Engineer: The target is a DUF4262 domain-containing protein from Actinomycetes.

Target sequence: MCFECENRDRSGYLERLRGGVAARGWLVQGVEGAGPYPPWAYTIGLSGYGLPELVVTGLPALAAGGLLNNLAAQVLRGSPPTAGERIQLPDGPLVEVVELTEPSVHLVFAAALYGPEIRALQLVHADAQGRFPWSPDYRDGRAGQPVLGPRHAH

Starting binder: QPLEFKVFANDDEWLILALDGNGNYILYYKDKDGNELLITIPPKDPKDEEEAKKKIEKIIEEIKKLQ

Predicted structure:
Amino acid sequence: MCFECENRDRSGYLERLRGGVAARGWLVQGVEGAGPYPPWAYTIGLSGYGLPELVVTGLPALAAGGLLNNLAAQVLRGSPPTAGERIQLPDGPLVEVVELTEPSVHLVFAAALYGPEIRALQLVHADAQGRFPWSPDYRDGRAGQPVLGPRHAH
Amino acid sequence: QPLEFKVFANDDEWLILALDGNGNYILYYKDKDGNELLITIPPKDPKDEEEAKKKIEKIIEEIKKLQ
């Protein structure tokens, strides 16, 4: 059972989210890691522009927030990245884009605002050696970055 | 007992620590550029409370370094 599903003050929280989205166009919802569950974060609001939401997993919520806030601003000025694309983030990691299979299962509050048909793109970041989670050497065999959809086929 | 605690605030930037209706800690952060970040810090259980407090303190420290 996910943290967001158990929030009994859900309507008040949703009103706060709506306010933040109205003021800037999006906000970032982060969840810090707990036990075996790595930290993760996602945008809420890009769906209002007909764009996919952006997701990272495996980064502390503050770092993920900075990354997502910067990228969301860039996406609104241009176009969203596409599944399979590799992007070298300025002052950040190399990422490969993966479209989420079931975004409404993961981005609960974005789905609450925009319905179950939202789209989402995960920015899957490489480790210090340039390897991605689908490599068996990724982080020397340690997990820590769940990938929420299939890797895009060429 | 207050449900929200202002860690710092000025005209353009603030950080608020709150407790939600399920007992999770939430940090509400607005930076100087107007970006909003809401960080939920599970867990709710008393035996994990000290770990949650350490995470909150670490995040607050990191945010203050950004100022």

Analyst: All structures and binding effects here are model predictions, so experiments might show something different.

Engineer: What does I39T do, on the binder's fourth strand?

Analyst: Predicted affinity falls sharply, so the starting design remains the baseline. Binder Ile39 rests against target Ala61, whereas the threonine candidate has no reliable pose. A smaller, polar side chain probably suits this nonpolar spot poorly.

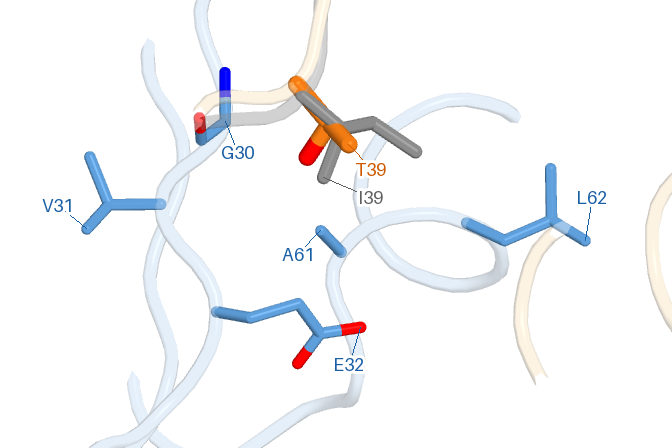
I39T overlaid on the baseline pose, with the old side chain gray, the new one orange, and target residues including Ala61 and Leu62 blue. The close-ups each come from a single predicted structure, whose polar contacts are dashed; the description keeps to bonds found in a majority of the models.

Engineer: How about N24Q, N35I, E36K and I41L together?

Analyst: They bring a large fall in predicted affinity and are dropped. Binder position 35 trades its hydrogen bond to target Arg24 and contact with Asn69 for contact with Arg16. Binder Lys36 lies against target Arg24, bringing like charges together. Binder Leu41 still meets target Glu32, and position 24 stays clear of the target. No single edit can be blamed.

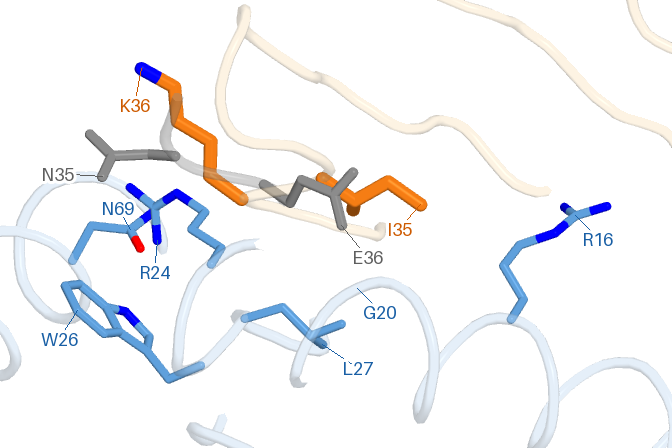
E36K and N35I with target Arg16, Arg24 and Asn69.

Engineer: And I39L?

Analyst: Predicted affinity falls steeply, and Ile39 stays. The candidate cannot be placed with confidence. Leucine is as greasy as isoleucine but branches farther out, so shape seems to matter beside target Ala61.

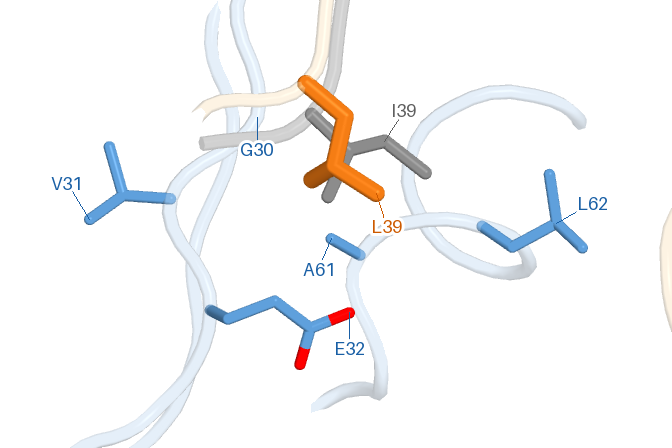
I39L overlaid on the baseline pose, near target Ala61 and Leu62.

Engineer: What happens with G34W, on the same strand?

Analyst: The fall in predicted affinity is large, so the baseline holds. The backbone of binder Gly34 hydrogen-bonds to target Arg24; tryptophan loses that bond and leans on target Gly66. Its bulky ring may be hard to accommodate.

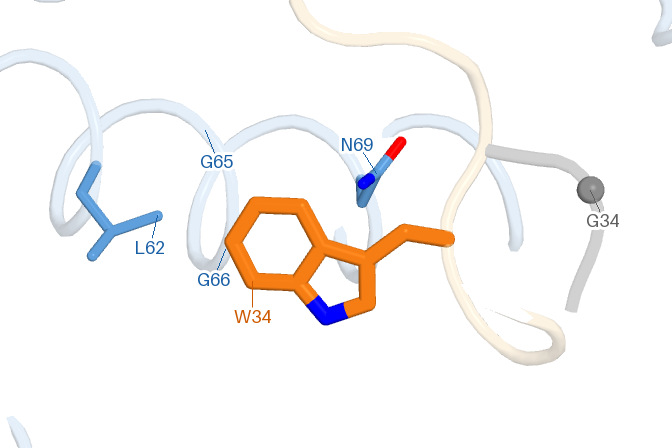
G34W, with the old binder overlaid on the new pose, near target Gly66 and Asn69.

Engineer: What about T40I?

Analyst: Predicted affinity rises, making this the baseline. Binder position 40 keeps its backbone pairing with target Gly30 and Glu32, while its hydrogen bond to Gln29 becomes a packing contact. Binder Leu38 gains a backbone bond to that same Gln29. Isoleucine, which favors strands, plausibly supports the pairing while covering more nonpolar surface.

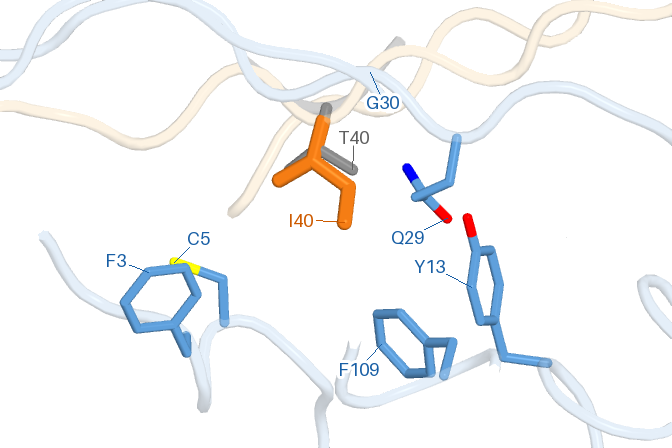
T40I with target Phe3, Gln29 and Gly30.

Engineer: How does L38N fare?

Analyst: It raises predicted affinity and joins T40I in the baseline. Binder Leu38 nestles against target Tyr13 and Leu27; asparagine instead hydrogen-bonds to Tyr13, keeping the backbone bonds to Val28, Gln29 and Gly30. Binder Pro42 also reaches target Ala34. A compact polar group may suit the space beside the tyrosine hydroxyl.

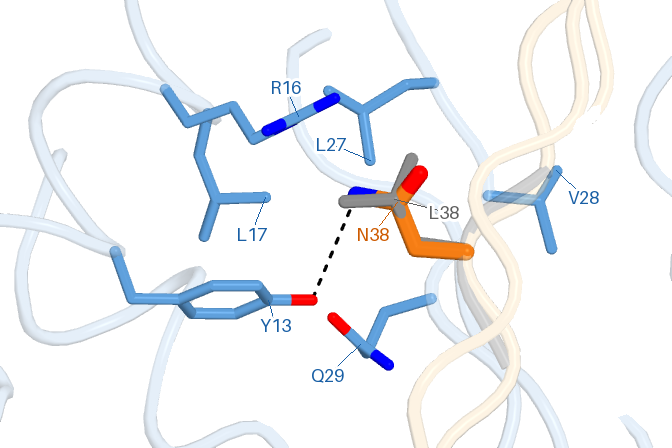
L38N with target Tyr13, Leu27 and Val28.

Engineer: And I41K, farther along that strand?

Analyst: Predicted affinity falls heavily, so Ile41 stays. That binder residue only grazes target Glu32, and lysine leaves no trustworthy pose despite the opposite charge nearby. Losing a nonpolar, strand-favoring residue may be the cost, though the contacts don't establish that.

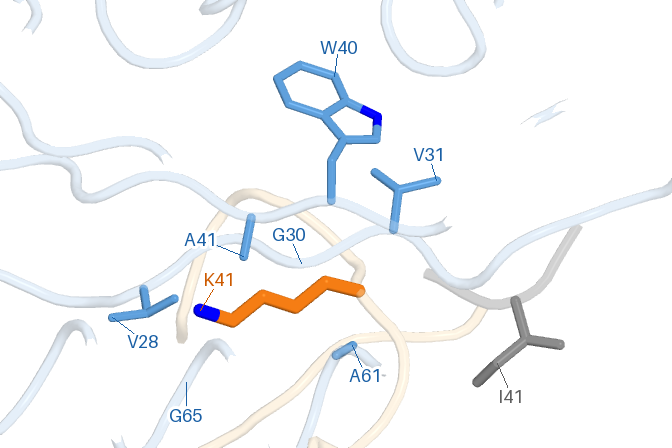
I41K overlaid on the baseline pose, near target Val28, Val31 and Ala61.

Engineer: What does N22K do, in a binder loop?

Analyst: Predicted affinity is essentially unchanged, and the edit isn't kept. Binder Asn22 contacts target Arg8, while lysine just brushes Glu6, Asn7 and Arg8. This contact appears to matter little.

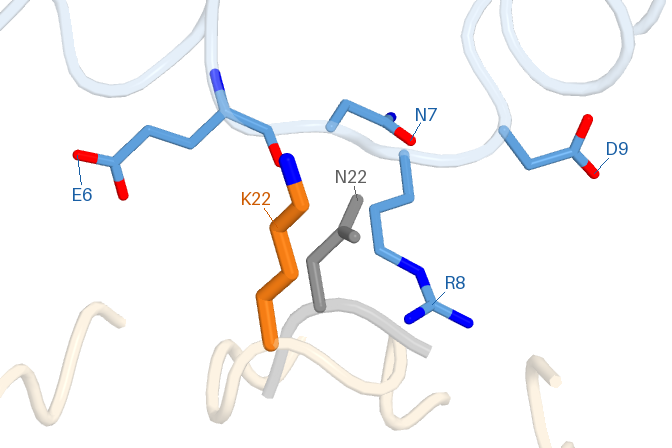
N22K with target Glu6, Asn7 and Arg8.

Engineer: And N35K?

Analyst: Predicted affinity falls, leaving the baseline as it is. Binder Lys35 still touches target Asn69, but exchanges the hydrogen bond to Arg24 for one to Asn70. Even with a new backbone bond from binder Glu36 to target Asn69, a positive charge near that arginine may be unfavorable.

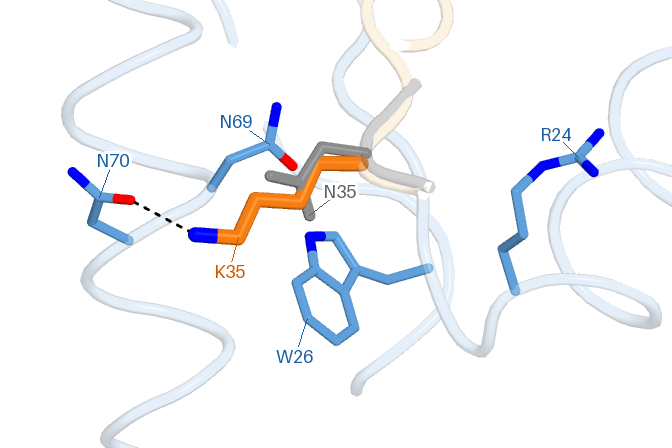
N35K with target Arg24, Asn69 and Asn70.

Engineer: How about G34Q?

Analyst: There is little change in predicted affinity, so Gly34 stays. In this baseline the binder's glycine scarcely reaches target Arg24, and glutamine makes a backbone bond to it. Binder Pro42 shifts from target Ala34 to Val31. Position 34 apparently accepts a flexible side chain more readily than tryptophan.

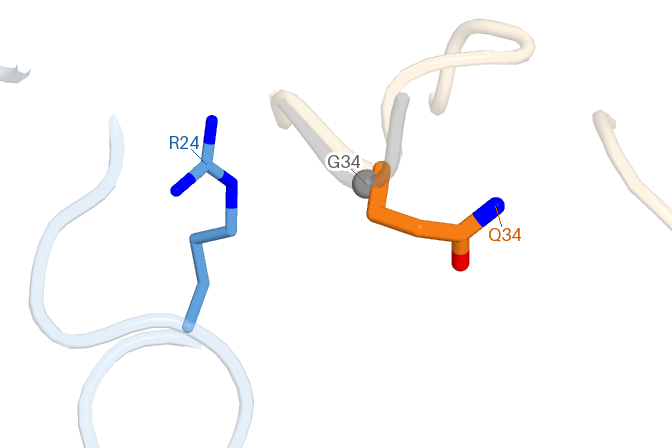
G34Q with target Arg24.

Engineer: What about N22K, Y28F, N38H and E50K together?

Analyst: Predicted affinity falls, and none is carried forward. Binder Phe28 retains the contacts with target Tyr13 and Arg16. Binder His38 keeps asparagine's hydrogen bonds and adds contact with target Leu27. Binder Lys22 loses touch with target Arg8, and position 50, on the binder's helix, makes no lasting contact. Since N22K alone is neutral, the contacts offer no clear explanation.

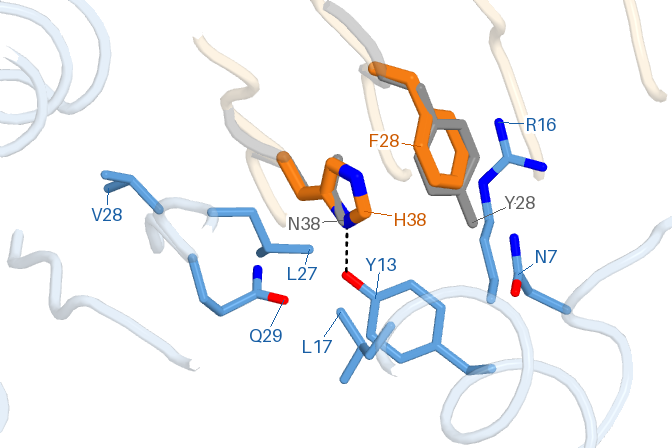
N38H and Y28F with target Tyr13, Arg16 and Leu27.

Engineer: What does I39M give?

Analyst: About the same predicted affinity, so the baseline stands. Binder Met39 touches target Leu62 as well as Ala61, while binder Asn38 loses its backbone bond to target Gln29. Flexible, nonpolar methionine may adapt where leucine and threonine cannot, although those edits sit on an earlier baseline.

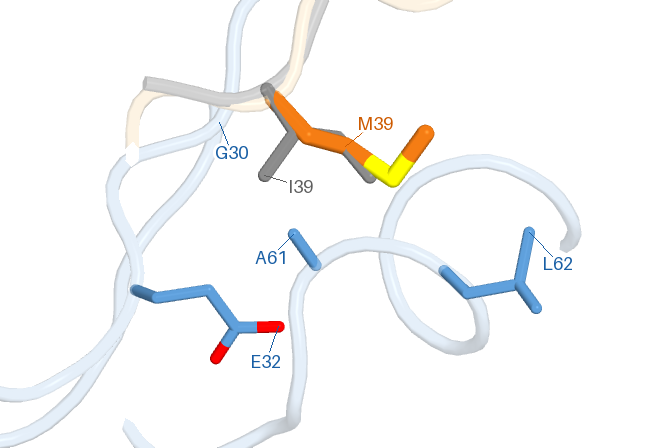
I39M with target Ala61 and Leu62.

Engineer: And N35H?

Analyst: Predicted affinity holds steady, and Asn35 stays. Binder His35 gives up the hydrogen bond to target Arg24 and lies against Trp26 and Asn69. That bond therefore looks replaceable, suggesting that lysine's trouble is its charge or shape.

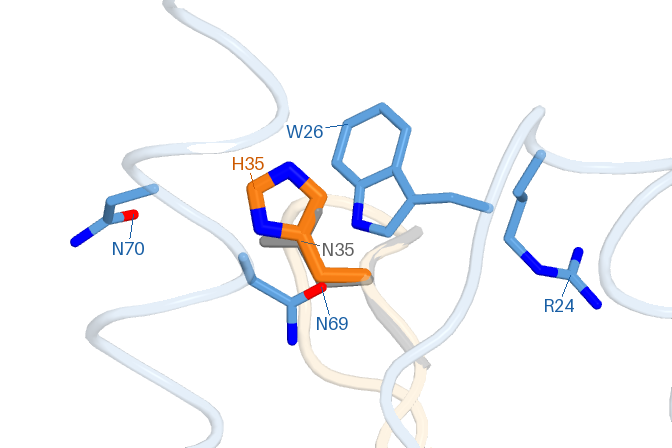
N35H with target Arg24, Trp26 and Asn69.

Engineer: What happens with I40P?

Analyst: Predicted affinity falls a long way, so Ile40 is retained. That binder residue touches target Phe3, Gln29 and Val31 and pairs with the backbone of Gly30 and Glu32. With proline, no dependable pose emerges. Proline lacks a backbone NH, which likely breaks the pairing.

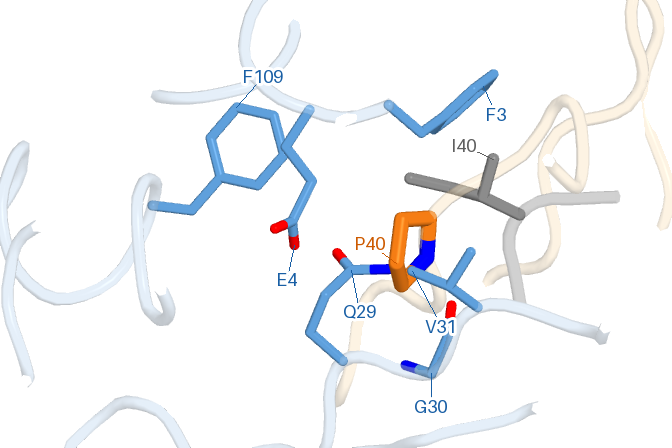
I40P overlaid on the baseline pose, near target Phe3, Gln29, Gly30 and Val31.

Engineer: How do D33L, G34A, P42A and K44N fare together?

Analyst: They are set aside after a steep fall in predicted affinity. In the baseline, binder Asp33 and Gly34 skim target Arg24, binder Pro42 meets target Glu32 and Ala34, and binder Lys44 has no regular partner. The candidate's placement is uncertain. Changing glycine and proline may disturb the backbone at both ends of the strand, but no cause is isolated.

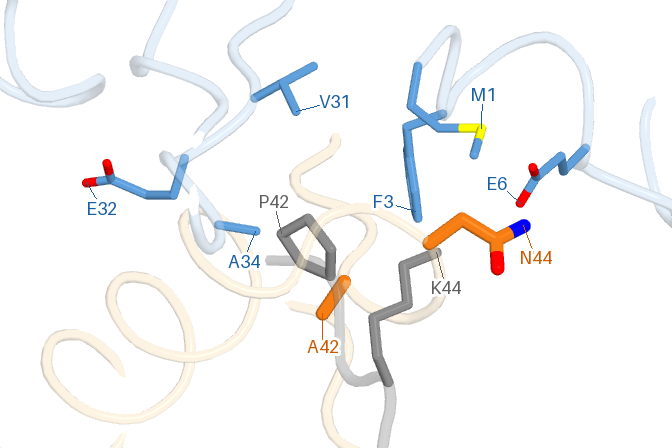
P42A and K44N overlaid on the baseline pose, near target Val31, Glu32 and Ala34.

Engineer: And N24E, Y28F, L37I and I41Y?

Analyst: Again predicted affinity falls sharply, and the baseline is kept. No credible pose remains to show what becomes of binder Leu37's contacts with target Val28, Leu62 and Gly65, or binder Asn24's with target Phe3. Reshaping binder positions 37 and 41 could spoil the strand's fit, but any of the edits might contribute.

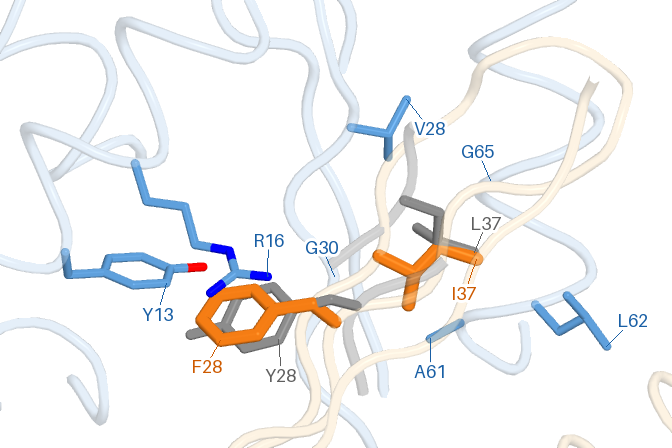
L37I and Y28F overlaid on the baseline pose, near target Tyr13, Arg16, Val28 and Leu62.

Engineer: What about A9S, G21S, Y28F and E36Y?

Analyst: Predicted affinity rises, and all of them enter the baseline. Binder Ser21 hydrogen-bonds to target Asp9 through side chain and backbone, where glycine has no steady contact. Binder Tyr36 keeps the pairing with target Val28, spreads across Ala23, Arg24 and Leu27, and adds a backbone bond to Asn69. Binder Phe28 still meets target Tyr13 and Arg16, while binder Ser9 stays off the interface. The new serine bonds and aromatic surface are plausible contributors, but neither is tested alone.

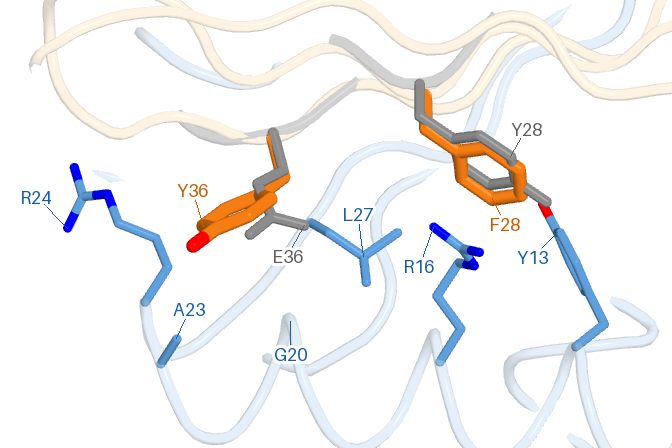
E36Y and Y28F with target Tyr13, Arg16, Ala23, Arg24 and Leu27.

Engineer: Which design is best overall?

Analyst: This baseline, carrying A9S, G21S, Y28F, E36Y, L38N and T40I. Its predicted affinity is far above the start's, and its interface is modelled with confidence.

Final binder: QPLEFKVFSNDDEWLILALDSNGNYILFYKDKDGNYLNIIIPPKDPKDEEEAKKKIEKIIEEIKKLQ

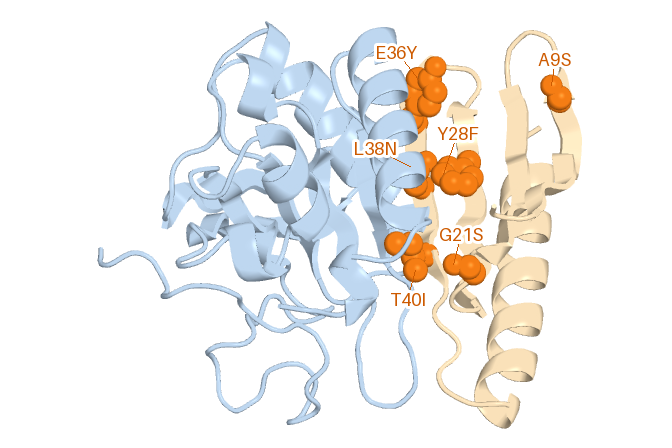
The final complex, with the target pale blue, the binder pale orange and side chains that differ from the start as orange spheres.

Engineer: What does this target want from a binder?

Analyst: The predictions favor a strand whose backbone, at binder positions 36, 38 and 40, pairs with target Val28, Gly30 and Glu32. Nonpolar side chains support it: binder Leu37 against target Val28, Leu62 and Gly65, isoleucine or methionine at 39 against Ala61, and isoleucine at 40 and 41. Asparagine is preferred to leucine at 38, though its bond to target Tyr13 is not seen in the final model. Position 35 accepts asparagine or histidine.

Around the strand, binder Ile26 and Phe28 cover target Tyr13, and binder Glu4 forms a salt bridge with target Arg16. Binder Tyr36 beside target Arg24 and binder Ser21 beside target Asp9 are favored as part of a group of edits.

The predictions argue against proline at binder position 40, threonine or leucine at 39, lysine at 35 or 41, and tryptophan at 34.